A tyrosine on a short helix marks the site on this target, a lipocalin family protein from Lacibacter. Beside it lie leucines, a second tyrosine and several glutamates, a partly greasy, partly acidic surface that a nanobody meets with all three of its CDR loops.

Target sequence: MKKLLFCLFLLTAVFSCRKPQDTPALQNILTQGTWRISLLRNNGNNITYLYTGWQFTFNADKTMQVTDGVTTYNGTWTENPQGDTFELDISSTELELEYISKLWHNELLNPKQVLFHNDRNNPTQELQFTKL

Starting nanobody: QVQLVESGGGLVQAGGSLRLSCAASRSIDRILIMGWYRQAPGKQRELVADISSRGSTNYADSVKGRFTIARDNAKNTAYLQMNSLKPEDTAVYYCNAWTLNPPFPNLWGQGTQVTVSS

Computed backbone of the complex, before any changes:
């Protein structure tokens, strides 16, 4: 029983590796280094200043942290299998973090800057992280 | 009914001080940003200062160093301390609040007059 369960666990790891060296672009980018919010806009209103001092870390195990050096909040991040959505779920009573804890759509991804919109067809909110 | 109630406006001589208060009149919750805009006669409404739930502030250049915004989250109240007042600060001052629920309400107060005489 334990040997069979161990083999099934290894098979799931092999199944992940069967997706040929292709990992979602967002995971390859976000898991490198730490990030700050460099733009948050709602209906043209720039509210980026609400996020000053927070640093974001995204881990390969889909956990994430936000810290200002004093308080650290934990959360999770996910992307869909197509690699075109990004969802945050941050455990915090800070309204600023709750505001961004939702589903986002990928707009632009590069190694130092990632840009999202709230809705692919009718975007009213923009969220950008820049690598520190 | 949900509304914002301003107080603290009035007439003051140049160089003087006033303190404006803005309270949400009901149990408005989840207010992300509270702040103040002003409109002088013949001018467009402009931002004066705002403050986020966690205390991040933003000031218009014309008031920086003279005005201070503060917020008491427990009372759902924002305060604007206006020091070194100038005649060009004369305007109607409006409280504004942004809430997370529902998606976009900008709530506005009725305004309070501030008049700075020379």
């Amino acid at each position: 029983m334990k040997k069979l369960l161990f083999c099934l666990f290894l098979l799931t790891a092999v199944f992940s590796c069967r997706k040929p060296q292709d990992t979602p672009a967002l995971q390859n980018i976000l898991t490198q280094g730490t990030w700050r919010i460099s733009l948050l806009r709602n209906n043209g209103n720039n509210i980026t200043y609400l996020y000053t001092g927070w640093q974001f870390t995204f881990n390969a195990d889909k956990t994430m942290q936000v810290t200002d050096g004093v308080t650290t909040y934990n959360g999770t991040w996910t992307e869909n299998p197509q690699g075109d959505t990004f969802e945050l779920d941050i455990s915090s009573t800070e309204l600023e973090l709750e505001y961004i804890s939702k589903l986002w759509h990928n707009e632009l991804l590069n190694p130092k800057q990632v840009l999202f919109h709230n809705d692919r067809n009718n975007p009213t909110q923009e969220l950008q992280f820049t690598k520190l | 009914q949900v509304q914002l109630v301003e107080s603290g406006g009035g007439l003051v001589q140049a160089g003087g001080s006033l303190r404006l208060s803005c309270a949400a009149s009901r149990s408005i919750d989840r207010i992300l940003i509270m702040g103040w805009y002003r409109q002088a006669p013949g001018k467009q409404r402009e931002l004066v200062a705002d403050i986020s739930s966690r205390g991040s502030t933003n000031y218009a250049d014309s008031v920086k160093g003279r005005f201070t915004i503060a917020r008491d989250n427990a009372k759902n109240t924002a305060y604007l301390q206006m020091n070194s007042l100038k005649p060009e600060d004369t305007a109607v001052y409006y409280c504004n609040a942004w809430t997370l629920n529902p998606p976009f309400p900008n709530l506005w107060g009725q305004g309070t007059q501030v008049t700075v005489s020379s």

None of these binders has been made or assayed, and every structure and binding effect here is computed. Residues are numbered sequentially along each chain, without an antibody scheme. The tyrosine is target Y49, whose helix includes L50, while a second helical stretch carries target L95, E96, E98 and Y99. Every change is to the binder, and each variant is built on and compared with the template, the best design so far.

Q: Binder T57, in CDR2, only grazes target Y49. Does T57→V favor or disfavor predicted binding?

A: It does neither, and the template stays. Valine is just as marginal a contact, so the threonine hydroxyl seems to contribute little.

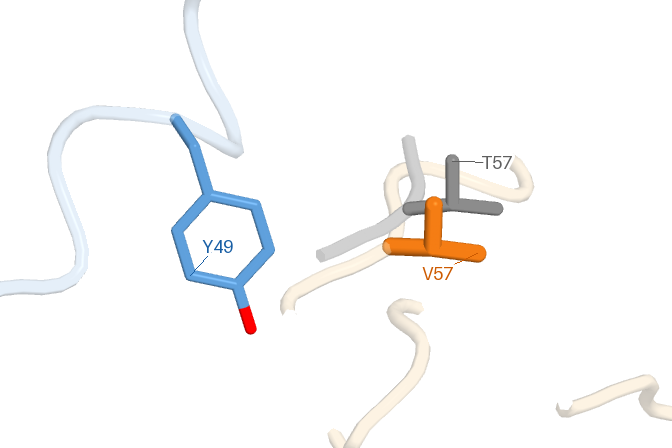
T57→V beside target Y49, with the old side chain gray, the new one orange and target residues blue. The close-ups each come from a single predicted structure, whose polar contacts are dashed; the text counts only contacts that most of the models share.

Q: Binder S53, in CDR2, rests on target L95 and makes a backbone hydrogen bond to E96. Is S53→K expected to increase affinity?

A: No, a decrease is expected. Lysine keeps the L95 contact but loses the hydrogen bond and forms no salt bridge, which suggests that nearby glutamates are not enough to reward a positive charge.

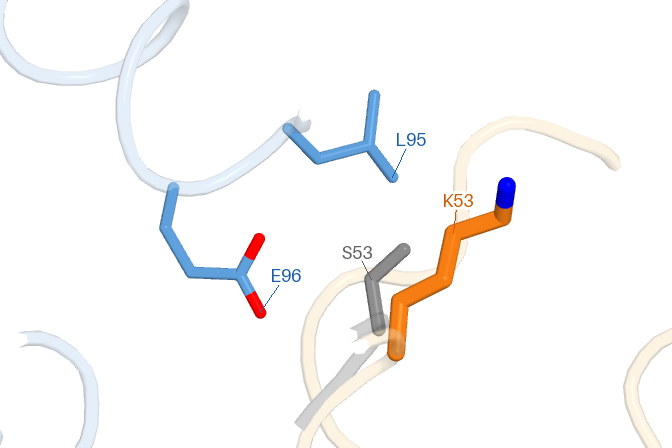
S53→K with target L95 and E96.

Q: Binder L32, in CDR1, nestles among target L50, L95, E96 and Y99. What is L32→G likely to do to predicted binding?

A: It is predicted to diminish it greatly, and no reliable pose emerges. Leucine spans both helical stretches, so removing its side chain probably hollows out the hydrophobic center of the interface.

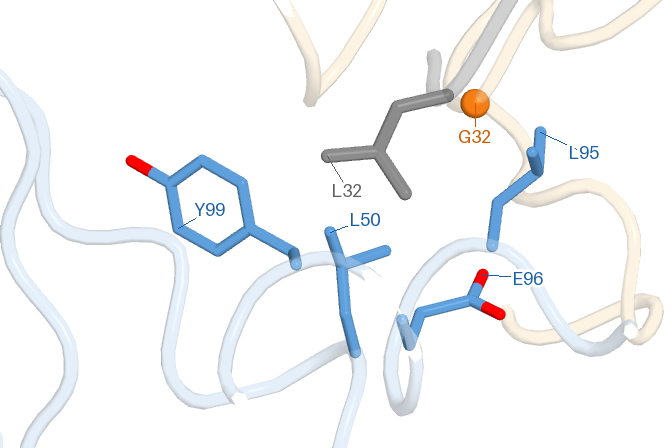
L32→G amid target L50, L95, E96 and Y99.

Q: Binder S56, in CDR2, lies against target Y49. Would S56→L be a predicted gain or loss?

A: A predicted loss. Leucine reaches target L50 as well as Y49, so the contacts alone do not explain the drop. Its bulk may sit awkwardly in this loop.

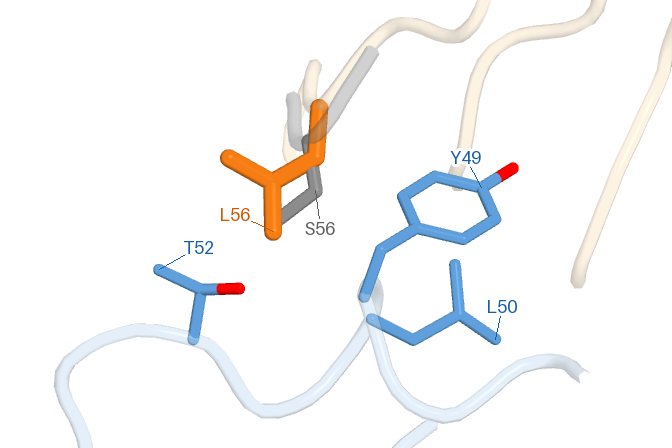
S56→L near target Y49, L50 and T52.

Q: Back at binder S53, with its hold on target L95 and E96, does S53→Y help or hinder binding in the model?

A: It helps predicted binding and becomes the template. Tyrosine keeps both interactions and adds packing on target E94. Elsewhere, binder S52 settles against target E96, while binder L100 leaves target E98. Unlike lysine, the ring seems to cover more surface without disturbing the backbone bond.

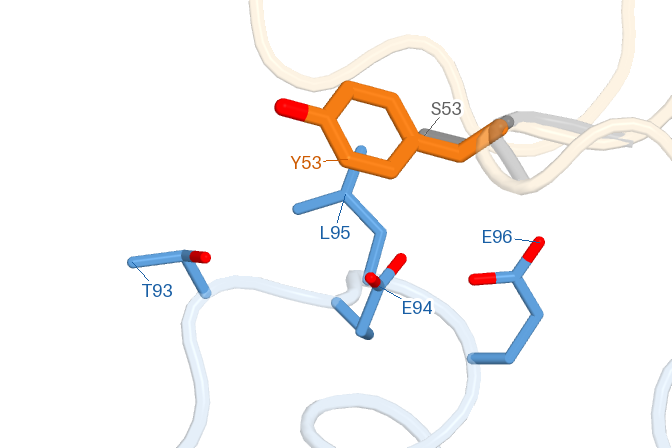
S53→Y alongside target T93, E94, L95 and E96.

Q: Binder W98, in CDR3, now touches target N42, I47 and Y99. Should we expect higher affinity from W98→F?

A: No, little change is expected, and tryptophan stays. Phenylalanine retains only the Y99 contact, so the other two appear dispensable.

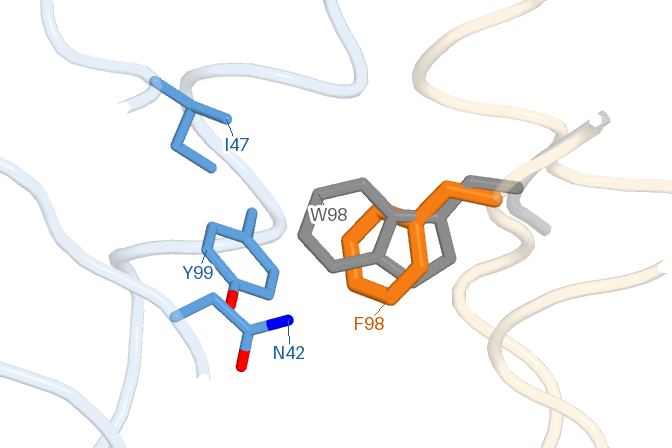
W98→F with target N42, I47 and Y99.

Q: Binder I33, in CDR1, contacts target L50. In CDR2, binder S52 lies against target L50 and hydrogen-bonds to E96, and binder T57 brushes target Y49. How is I33→V + S52→N + T57→V likely to affect modelled binding?

A: Modelled binding weakens severely, and the pose is uncertain. T57→V was harmless on the starting design, so suspicion falls on the shorter side chain at 33 or the larger one at 52, which this variant cannot separate.

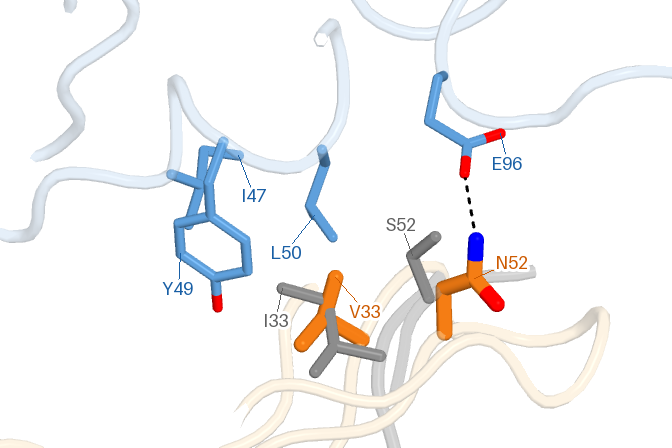
S52→N and I33→V near target I47, Y49, L50 and E96.

Q: Binder S56 still leans on target Y49. Would the model count S56→Y as a gain or a loss?

A: A large predicted loss. Tyrosine keeps Y49, adds target T52 and hydrogen-bonds to its backbone, while binder S52 stops packing against target E96. The ring may shift the loop, though these contacts do not clearly account for so steep a fall.

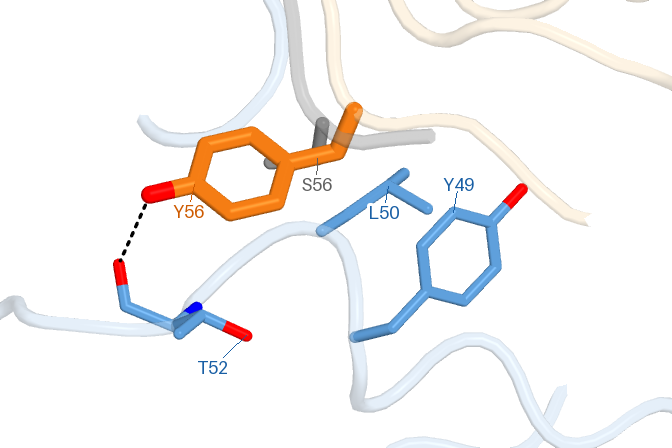
S56→Y with target Y49, L50 and T52.

Q: Binder S52 meets target L50 and E96, binder N58 in CDR2 meets target Y49, and binder W98 meets target N42, I47 and Y99. Is S52→R + N58→F + W98→Y predicted to favor or disfavor binding?

A: It strongly disfavors predicted binding, and the binder cannot be placed with confidence. Arginine may be too big for the space serine occupies, but any of the three changes could contribute.

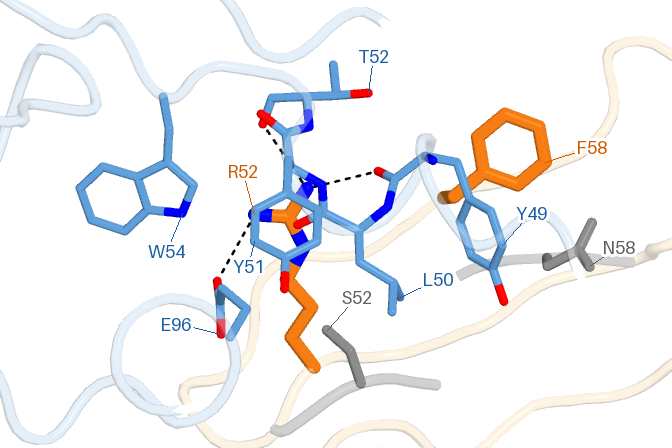
S52→R and N58→F near target Y49, L50, T52 and E96.

Q: Binder D50, in CDR2, hydrogen-bonds to target Y49, which binder T57 skims, and binder W98 touches target N42, I47 and Y99. Is D50→S + T57→M + W98→F expected to raise affinity?

A: Yes, an increase is expected, and all three changes enter the template. Serine keeps the bond to Y49, methionine remains peripheral, and phenylalanine touches only Y99. Binder I33 gains target I47, and binder L100 regains target E98. Shedding a negative charge near an acidic surface may help, but only W98→F has been tried alone, and it was neutral, so the credit remains unassigned.

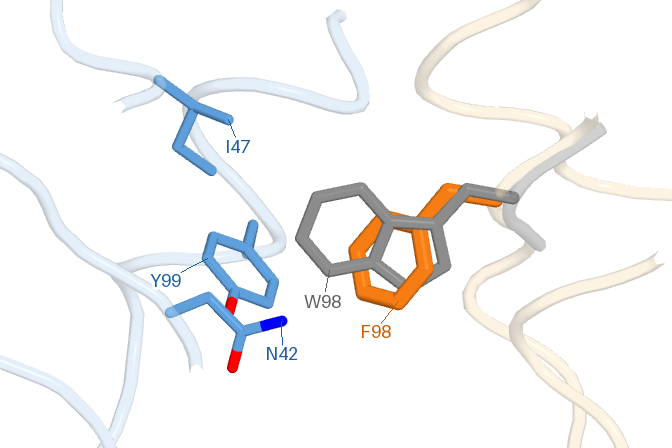
W98→F beside target N42, I47 and Y99.

Q: Binder S52 contacts target L50 and E96. Binder R54, in CDR2, hydrogen-bonds to the backbone of target L50 and T52, lies against target W54 and E96, and makes a backbone bond to E96. Binder L100, in CDR3, covers target L95, E98 and Y99. What is the likely effect of S52→F + R54→I + L100→H?

A: Much weaker binding is predicted, with no dependable pose. Crowding at 52, the loss of arginine's hydrogen bonds and a more polar group at 100 are all plausible causes.

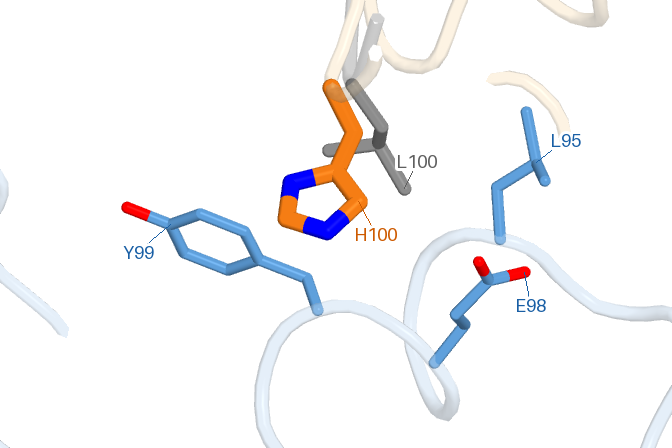
L100→H with target L95, E98 and Y99, the variant laid onto the template's pose.

Q: Binder Y53 lies along target E94 and L95, binder R54 links target L50, T52, W54 and E96, and binder L100 sits on target L95, E98 and Y99. Would Y53→W + R54→S + L100→Q be a computed gain or loss?

A: A large computed loss, again without a trustworthy pose. Serine cannot reach as far as arginine, and glutamine is less greasy than leucine, but no single change can be blamed.

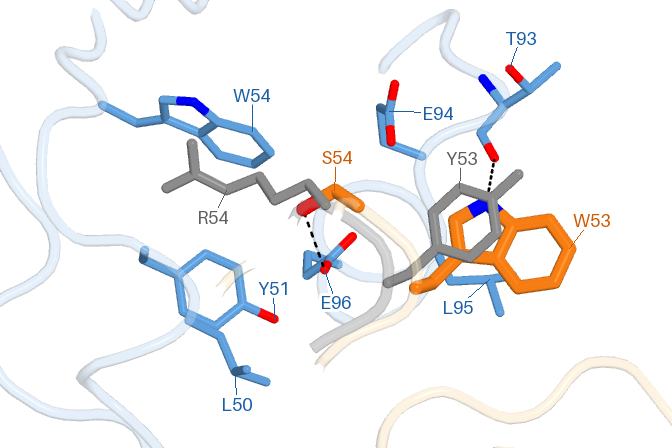
R54→S and Y53→W near target L50, W54, E94, L95 and E96.

Q: Take binder R54 alone, bonded to the backbone of target L50 and T52 and resting on W54 and E96. Does R54→Y favor modelled binding?

A: It disfavors modelled binding heavily, and the pose becomes unreliable. Arginine can donate hydrogen bonds to several backbone carbonyls while offering a positive charge near a glutamate, and tyrosine presumably replaces neither function. Losing arginine could also explain the previous two results.

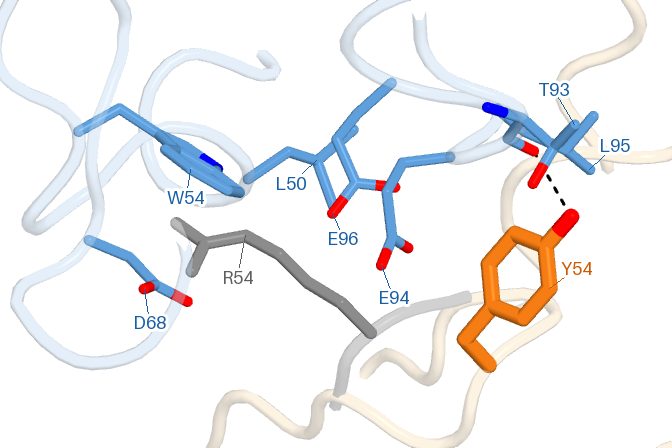
R54→Y among target L50, W54, D68, L95 and E96.

Q: Binder F98 presses on target Y99. Is F98→Q expected to strengthen binding?

A: No, a decrease is expected. Glutamine loses Y99 and only brushes target N45. Since tryptophan and phenylalanine performed alike, an aromatic contact with Y99 seems to be what matters.

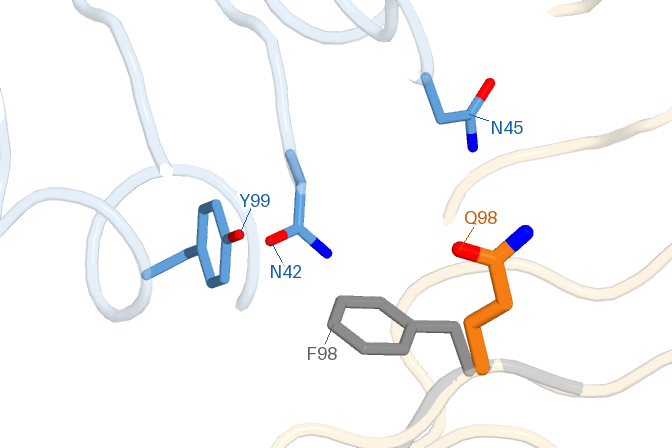
F98→Q with target N42, N45 and Y99.

Q: In this template, binder S56 touches target Y49 and L50 and hydrogen-bonds to the Y49 backbone. What is S56→D likely to do?

A: It is expected to cut binding sharply. Aspartate keeps the Y49 packing but loses L50 and the hydrogen bond. A carboxylate cannot donate to a backbone carbonyl, and its charge may be unwelcome here.

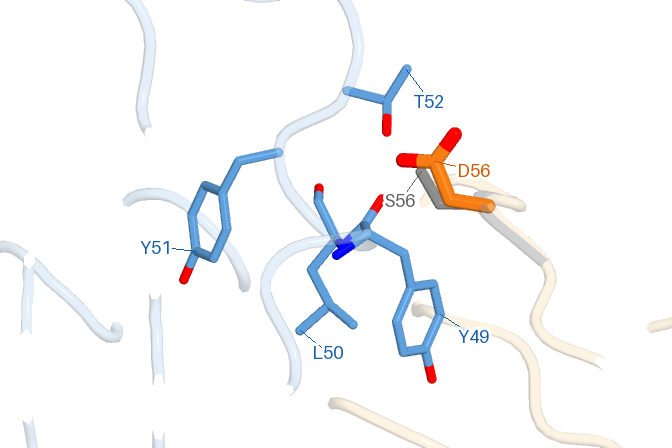
S56→D near target Y49, L50, Y51 and T52.

Q: Binder S52 sits against target L50 and E96, hydrogen-bonding to the latter. Would S52→G be a predicted gain or loss?

A: A predicted gain, and glycine joins the template. It makes only faint contact with target Y49, L50 and E96, so the contacts do not explain the benefit. Extra room or backbone freedom may let the loop settle better. That fits the poor showing of larger residues here, although those always came with other changes.

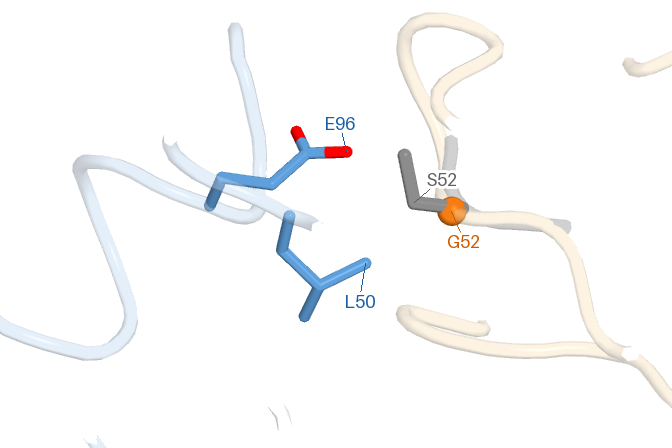
S52→G with target L50 and E96.

Q: Binder S56 now rests on target Y49 and L50. On this template, does S56→Y favor or disfavor predicted binding?

A: Neither, so serine stays. Tyrosine touches target Y49 and T52. The same change was very costly earlier, but the template has since changed at positions 50, 52, 57 and 98. Glycine at 52 may help the loop accommodate the ring, though this is not isolated.

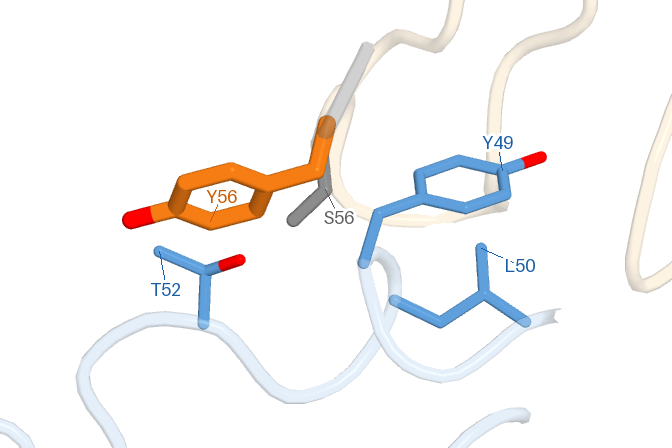
S56→Y beside target Y49, L50 and T52.

Q: Binder L100 lies over target L95, E98 and Y99. Is L100→I expected to increase affinity?

A: No change is expected, and leucine stays. Isoleucine touches the same residues, suggesting that this patch accepts either branching pattern in a hydrophobic side chain of this size.

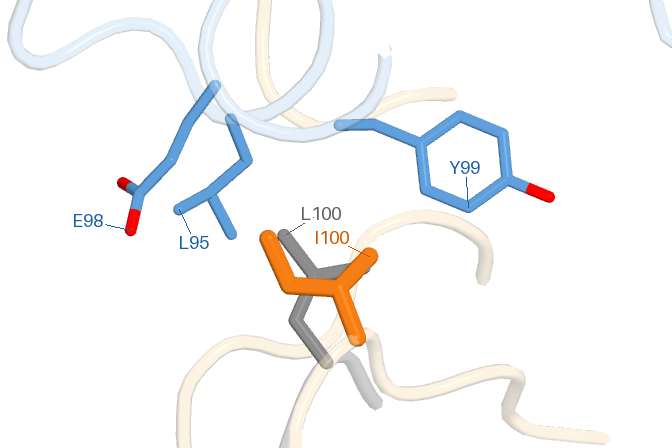
L100→I with target L95, E98 and Y99.

The best design carries D50→S + S52→G + S53→Y + T57→M + W98→F. It is predicted to bind far better than the starting nanobody, with a confidently modelled interface.

Final nanobody: QVQLVESGGGLVQAGGSLRLSCAASRSIDRILIMGWYRQAPGKQRELVASIGYRGSMNYADSVKGRFTIARDNAKNTAYLQMNSLKPEDTAVYYCNAFTLNPPFPNLWGQGTQVTVSS

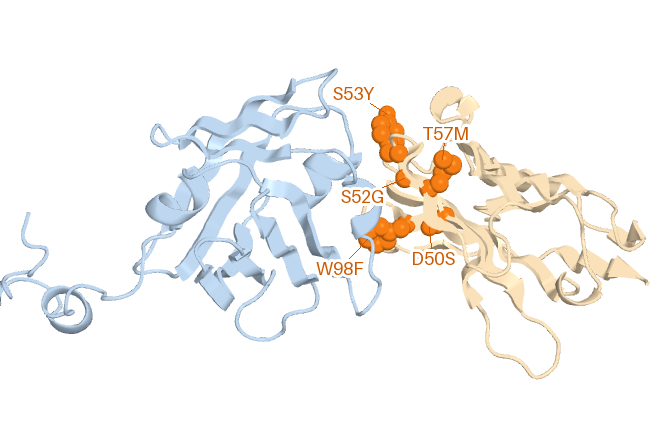
The whole final complex, with the target pale blue, the binder pale orange and side chains that differ from the start as orange spheres.

For this target, the predictions favor a hydrophobic center held by a few well-placed polar contacts. Binder L32 fills the space among target L50, L95 and Y99, and binder R54 grips the backbone of target L50 and T52. Around them, the models favor tyrosine at binder 53 over target E94 and L95, an aromatic at binder 98 against target Y99, and leucine or isoleucine at binder 100. Binder R30 forms a salt bridge with target E98, although it was never varied.

Near target Y49, the predictions favor small binder residues: glycine at 52, serine at 56 and, less certainly, serine at 50, while position 57 appears tolerant. They argue against stripping the side chain from binder L32 or replacing binder R54, and against lysine at 53, aspartate at 56 and glutamine at 98. Bulk at binder 52 is suspect, and bulk at 56 is at best neutral, even when it adds contacts.